# Mutating a helical minibinder against a PemK/MazF toxin

A single tryptophan, set in a loop, stood out among the helices and strands of a binding site on the type II toxin-antitoxin system PemK/MazF family toxin of Pediococcus ethanolidurans. All structures and binding outcomes described here were predicted by computer, not measured.

Target sequence: MFETYERGDIVWMNFNPSIGHEQPGKRPVLVWTNKESQMVSGFATVITITSHDKNYPLHVKLADLVPEVHGVIMTEQLISVDLQERKMKKITNCGPKILSKVDEIIADMIV

Starting 74-residue binder: MSREIIREDHRELDRKSERFARATERLRAAGDSGDLEAAREEVERTFEEFREALRSFLAKLRESVARYRRRQAQ

Here is the predicted structure of the unmutated complex.
Amino acid sequence: MFETYERGDIVWMNFNPSIGHEQPGKRPVLVWTNKESQMVSGFATVITITSHDKNYPLHVKLADLVPEVHGVIMTEQLISVDLQERKMKKITNCGPKILSKVDEIIADMIV
Amino acid sequence: MSREIIREDHRELDRKSERFARATERLRAAGDSGDLEAAREEVERTFEEFREALRSFLAKLRESVARYRRRQAQ
Repeated sequence: MFETYERGDIVWMNFNPSIGHEQPGKRPVLVWTNKESQMVSGFATVITITSHDKNYPLHVKLADLVPEVHGVIMTEQLISVDLQERKMKKITNCGPKILSKVDEIIADMIV
Repeated sequence: MSREIIREDHRELDRKSERFARATERLRAAGDSGDLEAAREEVERTFEEFREALRSFLAKLRESVARYRRRQAQ
């Protein structure tokens, strides 16, 4: 049994150095896959958020639309989270405008 | 649907995503013209690998969700 998250939720996720090559510390990530995919797989696909904006085409700026979190969504940096092994804490939801931009970038990558 | 197959698909996608992300970082760090061309080629190669893995992963995920939805409608 595990918690599920909504598409577009921005959550805190702990990156532990003892779990391989991940950078240490607590970081915000964007939940990209929906609740149904989480229920059938036991995993969520999340996208890493960073405060270092370098104007890359695959990055989506949070800007004023998400005042709780500063930075950009790095759409090329997907992480699979085992929902039975990791707990995440919701900060906010990014809203439909930002989520739609992320979806467009991913769709363009696989067309 | 087997959890082991899904877990391996997630790991493969994570690996390809990481390789692409590292290639883009190396391109940004390149200051030498020779290193720059090699870095661009690596970004293109890793991007294609990442894109292929992502497309495959999403196709499998979409099918799994469709099966789940059919069971809920019954």

Each step mutated the baseline, the best design so far, and only mutations from a design that ranked better were carried forward.

## Step 1: V65->K

V65->K, in binder helix 2, left the ranking about the same. Lysine kept valine's contacts with target E36 and S37 and added a hydrogen bond to S37, while binder Y68 lost touch with target M39.

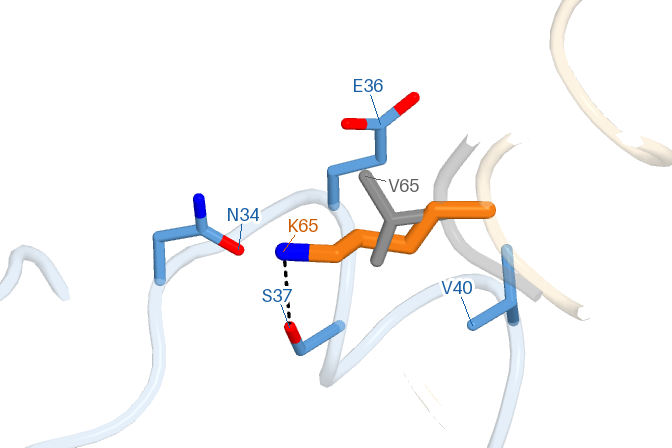
V65->K beside target E36 and S37, with the old side chain gray, the new one orange and target residues blue. The close-ups each come from a single predicted structure, whose polar contacts are dashed; the discussion ignores those that don't recur across predictions.

## Step 2: H10->Y, D14->R and A66->E

Together, H10->Y, D14->R and A66->E ranked far worse. In helix 1, H10 had rested on target F43 and D14 on target I79, and both had hydrogen-bonded to target S80. A66, in helix 2, had no stable contact. The mutant could not be placed reliably, perhaps because the bonds to S80 were disturbed.

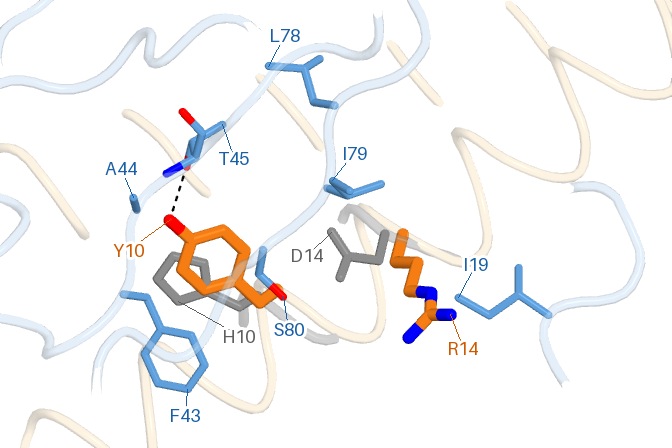
H10->Y and D14->R near target F43, I79 and S80.

## Step 3: L61->F

The design ranked worse with L61->F. This helix 2 leucine had lain against target S37, and no dependable complex emerged after its replacement. A rigid ring may have been too bulky there.

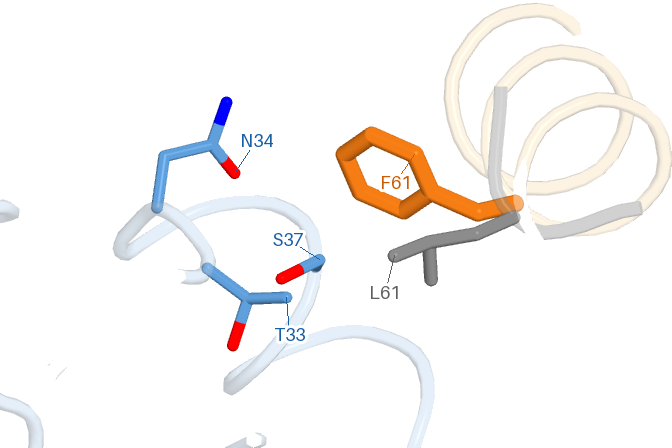
L61->F near target T33, N34 and S37.

## Step 4: L54->V

L54->V, in helix 2, also ranked worse. Leucine had reached target I110, but the mutant's placement was uncertain. Although still hydrophobic, valine is shorter and less suited to helices, and either property could have mattered.

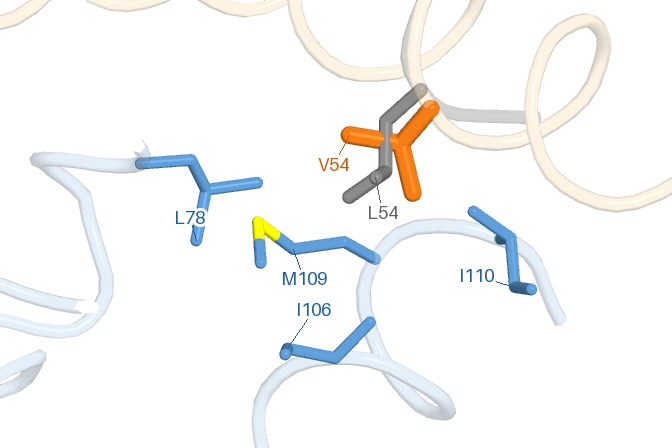
L54->V with target L78, M109 and I110.

## Step 5: D14->M

D14->M lowered the ranking. Aspartate had hydrogen-bonded to both the backbone and side chain of S80, in a target strand. Methionine is a poor hydrogen-bond partner, which may explain why no clear binding mode was predicted.

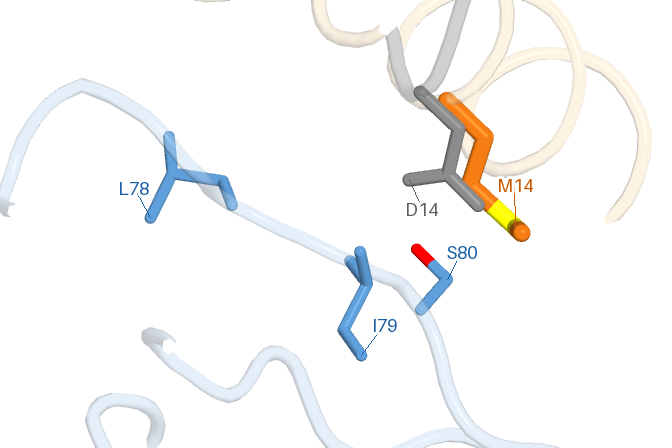
D14->M beside target L78, I79 and S80.

## Step 6: E18->A, A21->I and F50->Y

Combining E18->A, A21->I and F50->Y made little difference to the ranking. In helix 1, A18 gave up glutamate's hydrogen bond to target H21, while I21 kept alanine's contact with target Q77. In helix 2, Y50 traded packing against target L78 and M109 for a hydrogen bond to the backbone of target E76. Some contacts elsewhere also disappeared, so gains and losses may have offset each other.

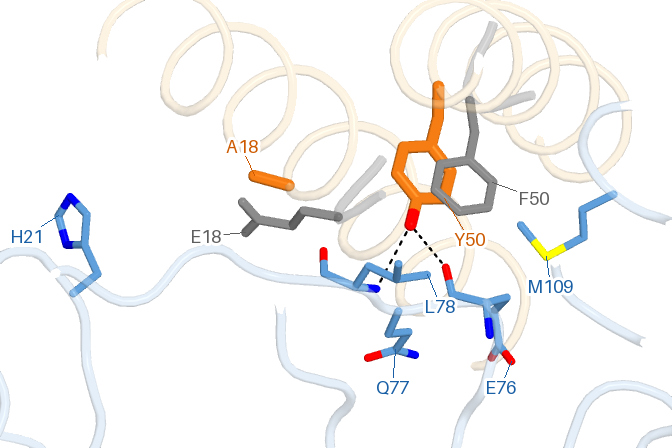
F50->Y and E18->A with target H21, E76, L78 and M109.

## Step 7: A21->G, F47->L and F50->D

The variant carrying A21->G, F47->L and F50->D ranked far worse. A21 had touched target Q77, both helix 2 phenylalanines had covered target M109, and F50 had also met target L78. No reliable complex was predicted. A charge on this nonpolar patch was a plausible cause, though helix-loosening glycine or the smaller leucine could have contributed.

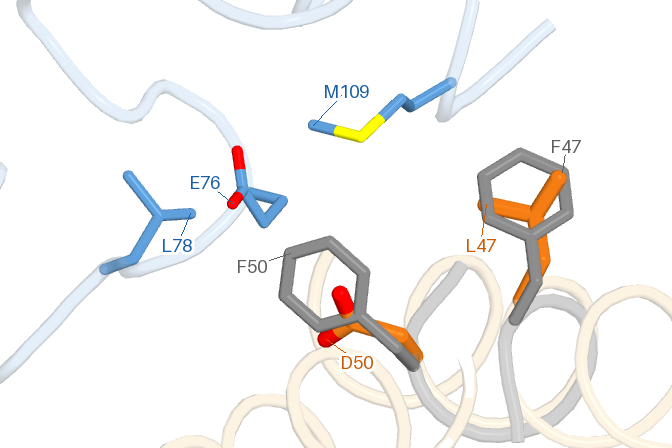
F50->D and F47->L near target L78 and M109.

## Step 8: E18->I, L58->M and Y68->W

A worse ranking followed E18->I, L58->M and Y68->W. Binder E18 had bonded to target H21. In helix 2, binder L58 had met the target's tryptophan, W32, and Y68 had lain across target E36, M39 and V40. With the mutant's position unresolved, the contacts could not single out a cause.

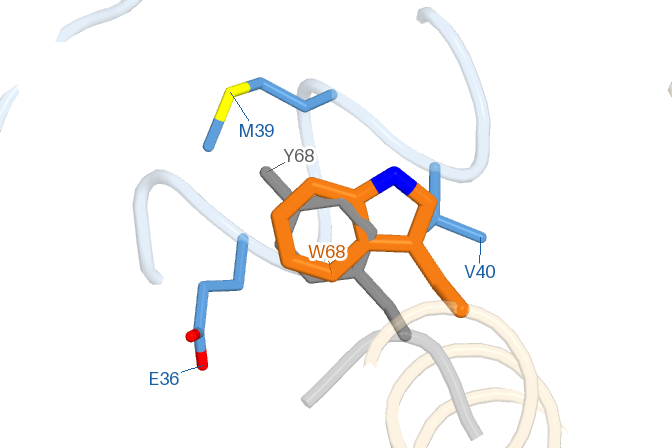
Y68->W beside target E36, M39 and V40.

## Step 9: L54->R

L54->R ranked far worse. It replaced the leucine against target I110 with a long, charged side chain and left no trustworthy placement. Taken with the valine result, this suggested that the position needed both nonpolar character and enough reach.

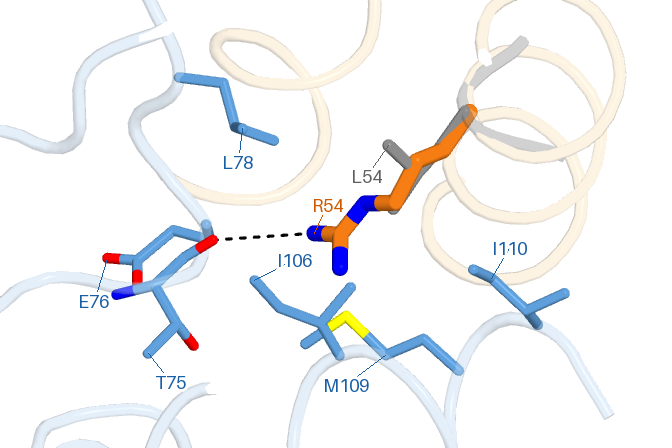
L54->R among target L78, I106, M109 and I110.

## Step 10: S17->N

With S17->N, in helix 1, the design ranked level with the baseline. Asparagine preserved serine's hydrogen bonds to the backbone of target E76 and L78, so either small polar residue apparently served. New packing, of N17 against target Q77 and binder L54 against target L78, brought no clear benefit.

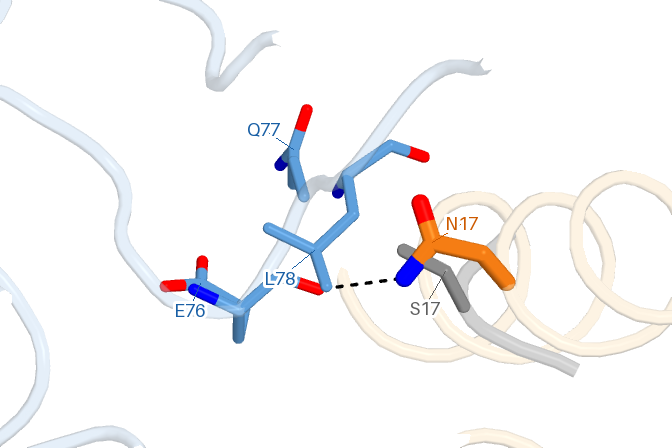
S17->N alongside target E76, Q77 and L78.

## Step 11: H10->F, R28->Q and R62->P

H10->F, R28->Q and R62->P ranked worse as a group. Phenylalanine could not reproduce histidine's side-chain hydrogen bonding at target S80, and glutamine replaced a helix 1 arginine bonded to target Y56. R62 had no lasting contact, but proline could have distorted helix 2. Any of these might have left the binding mode uncertain.

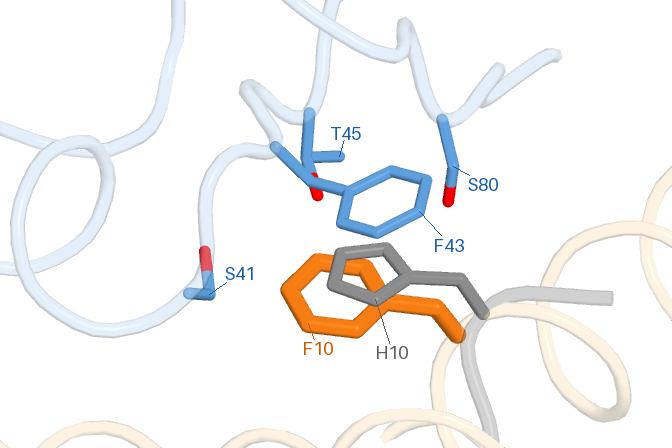
H10->F near target F43 and S80.

## Step 12: D14->L

D14->L ranked worse than the starting design, which was still the baseline. Like methionine, leucine gave no convincing complex. Nonpolar bulk beside target I79 apparently could not replace aspartate's hydrogen bonds to target S80.

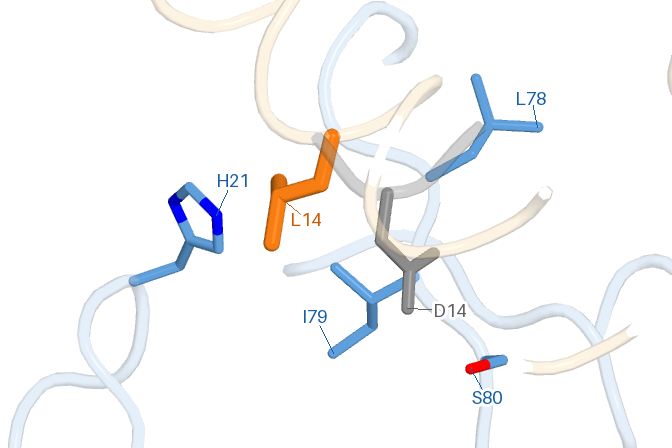
D14->L with target H21, I79 and S80.

## Step 13: T24->Y

T24->Y, in helix 1, ranked far better and became the baseline. Threonine had made no consistent contact, whereas tyrosine packed against target Y56, L58 and E76 and hydrogen-bonded to the backbone of target L58. Its ring probably bridged a gap while delivering the hydroxyl to a backbone partner.

Neighboring contacts shifted too. Binder E25 gained packing and a hydrogen bond with target Y56. Binder R28 lost its own bond to Y56, met target P57 and no longer sat near the like charge of target K54.

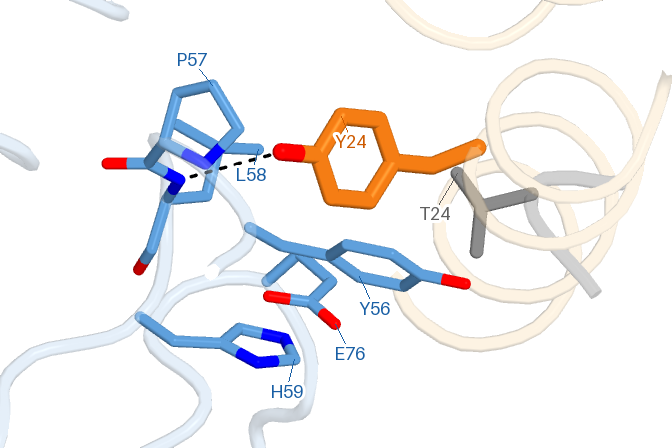
T24->Y among target Y56, L58 and E76.

## Step 14: I6->Q

I6->Q improved the ranking and was kept alongside Y24. Isoleucine, in the loop before helix 1, had touched target S41 and F43. Glutamine made no stable contact, binder I5 took over at S41, and binder R3 lost a salt bridge to target D82. These changes did not readily explain the gain.

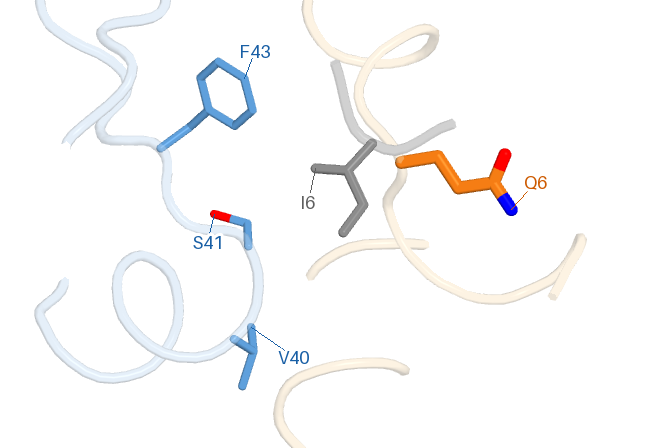
I6->Q near target V40, S41 and F43.

## Step 15: R69->L

The ranking hardly moved with R69->L, so arginine stayed. It had formed a salt bridge from helix 2 to target E36, which leucine only grazed. That charge pair seemed dispensable, as is common where water competes for both partners.

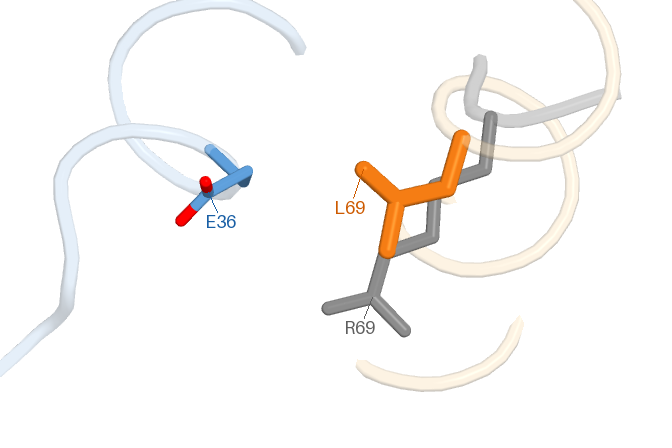
R69->L opposite target E36.

## Step 16: D14->I, R55->L and F57->I

Introducing D14->I, R55->L and F57->I gave a design that ranked far worse. It removed the aspartate bonded to target S80 and a helix 2 arginine bonded to the backbone of target I110 and V111. F57 had merely brushed target T45. The mutant had no well-defined placement, plausibly through loss of these polar anchors, though the effects were not separated.

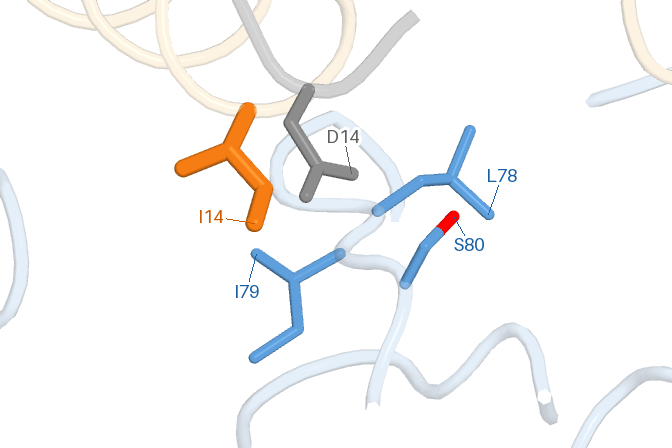
D14->I beside target L78, I79 and S80.

## Step 17: H10->Y, A21->Y and R69->V

H10->Y, A21->Y and R69->V together ranked far worse. Y10 retained contact with target F43 and S80 and added a hydrogen bond to target S41. Y21 kept target Q77 but lost E76, and V69 gave up the salt bridge to target E36. Binder I5 left target S41, and binder Y24 lost its packing and hydrogen bond with target L58. The added rings may have displaced helix 1.

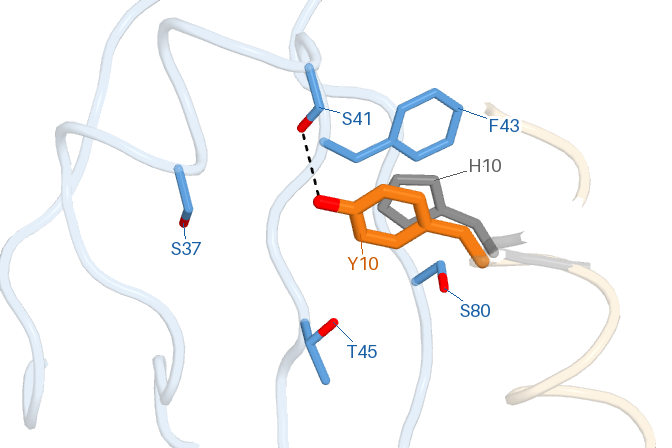
H10->Y with target S41, F43 and S80.

## Step 18: R7->E, R28->M and Y68->W

With R7->E, R28->M and Y68->W, the design ranked better, and all three were kept. In helix 1, E7 still touched target F43 but lost arginine's salt bridge to target D82, while M28 held target Y56 and released P57. W68 reached target E36 as well as V40, which tyrosine had already touched, and binder R69 stopped packing against E36. The broader ring may have helped, but it also appeared in the worse-ranked step 8 and was never tested alone.

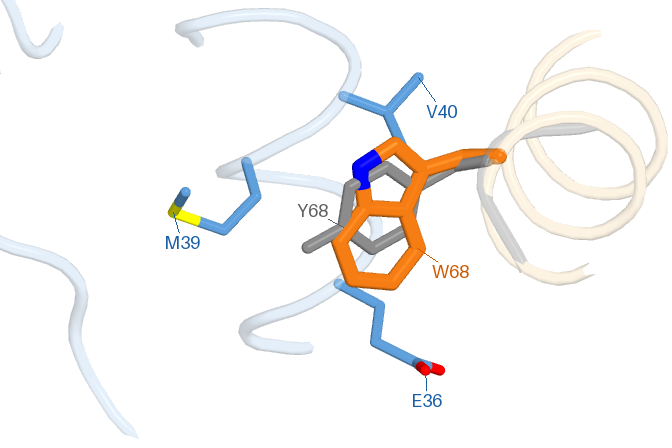
Y68->W near target E36, M39 and V40.

## The resulting design and what the target favored

The best design carried I6->Q, R7->E, T24->Y, R28->M and Y68->W. It ranked far better than the start, with a confidently predicted interface.

Final sequence: MSREIQEEDHRELDRKSERFARAYERLMAAGDSGDLEAAREEVERTFEEFREALRSFLAKLRESVARWRRRQAQ

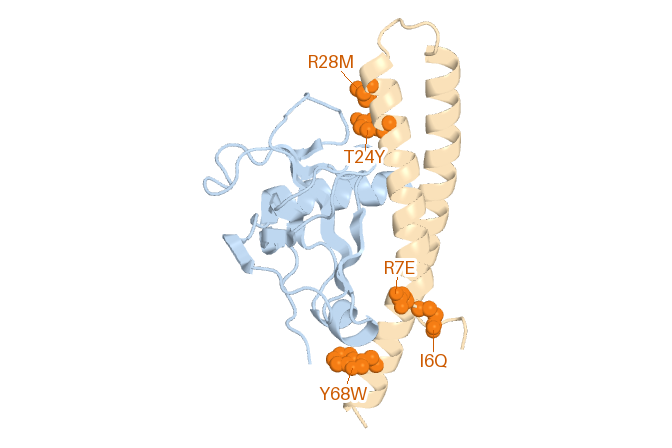
The final complex, with the target pale blue, the binder pale orange and the mutated side chains as orange spheres.

Along binder helix 1, the predictions favored side chains that hydrogen-bonded to the target's backbone: aspartate at 14, serine or asparagine at 17 and, most clearly, tyrosine at 24, whose ring also met the target's Y56 and L58 loop. Histidine remained at 10, although its alternatives were tested only in combinations.

Along helix 2, the favored design kept hydrophobic packing: F47 and F50 against target M109, L54 against target W32 and I110, binder L58 against W32, and L61 against target S37. Binder positions 65 and 69 tolerated the changes tried, and position 50 accepted tyrosine within a combination.

The predictions argued against nonpolar residues at binder position 14, a shorter or charged residue at 54 and phenylalanine at 61. Less directly, they cautioned against a charge at 50 and against added bulk in helix 1 that might pull Y24 away from the target loop.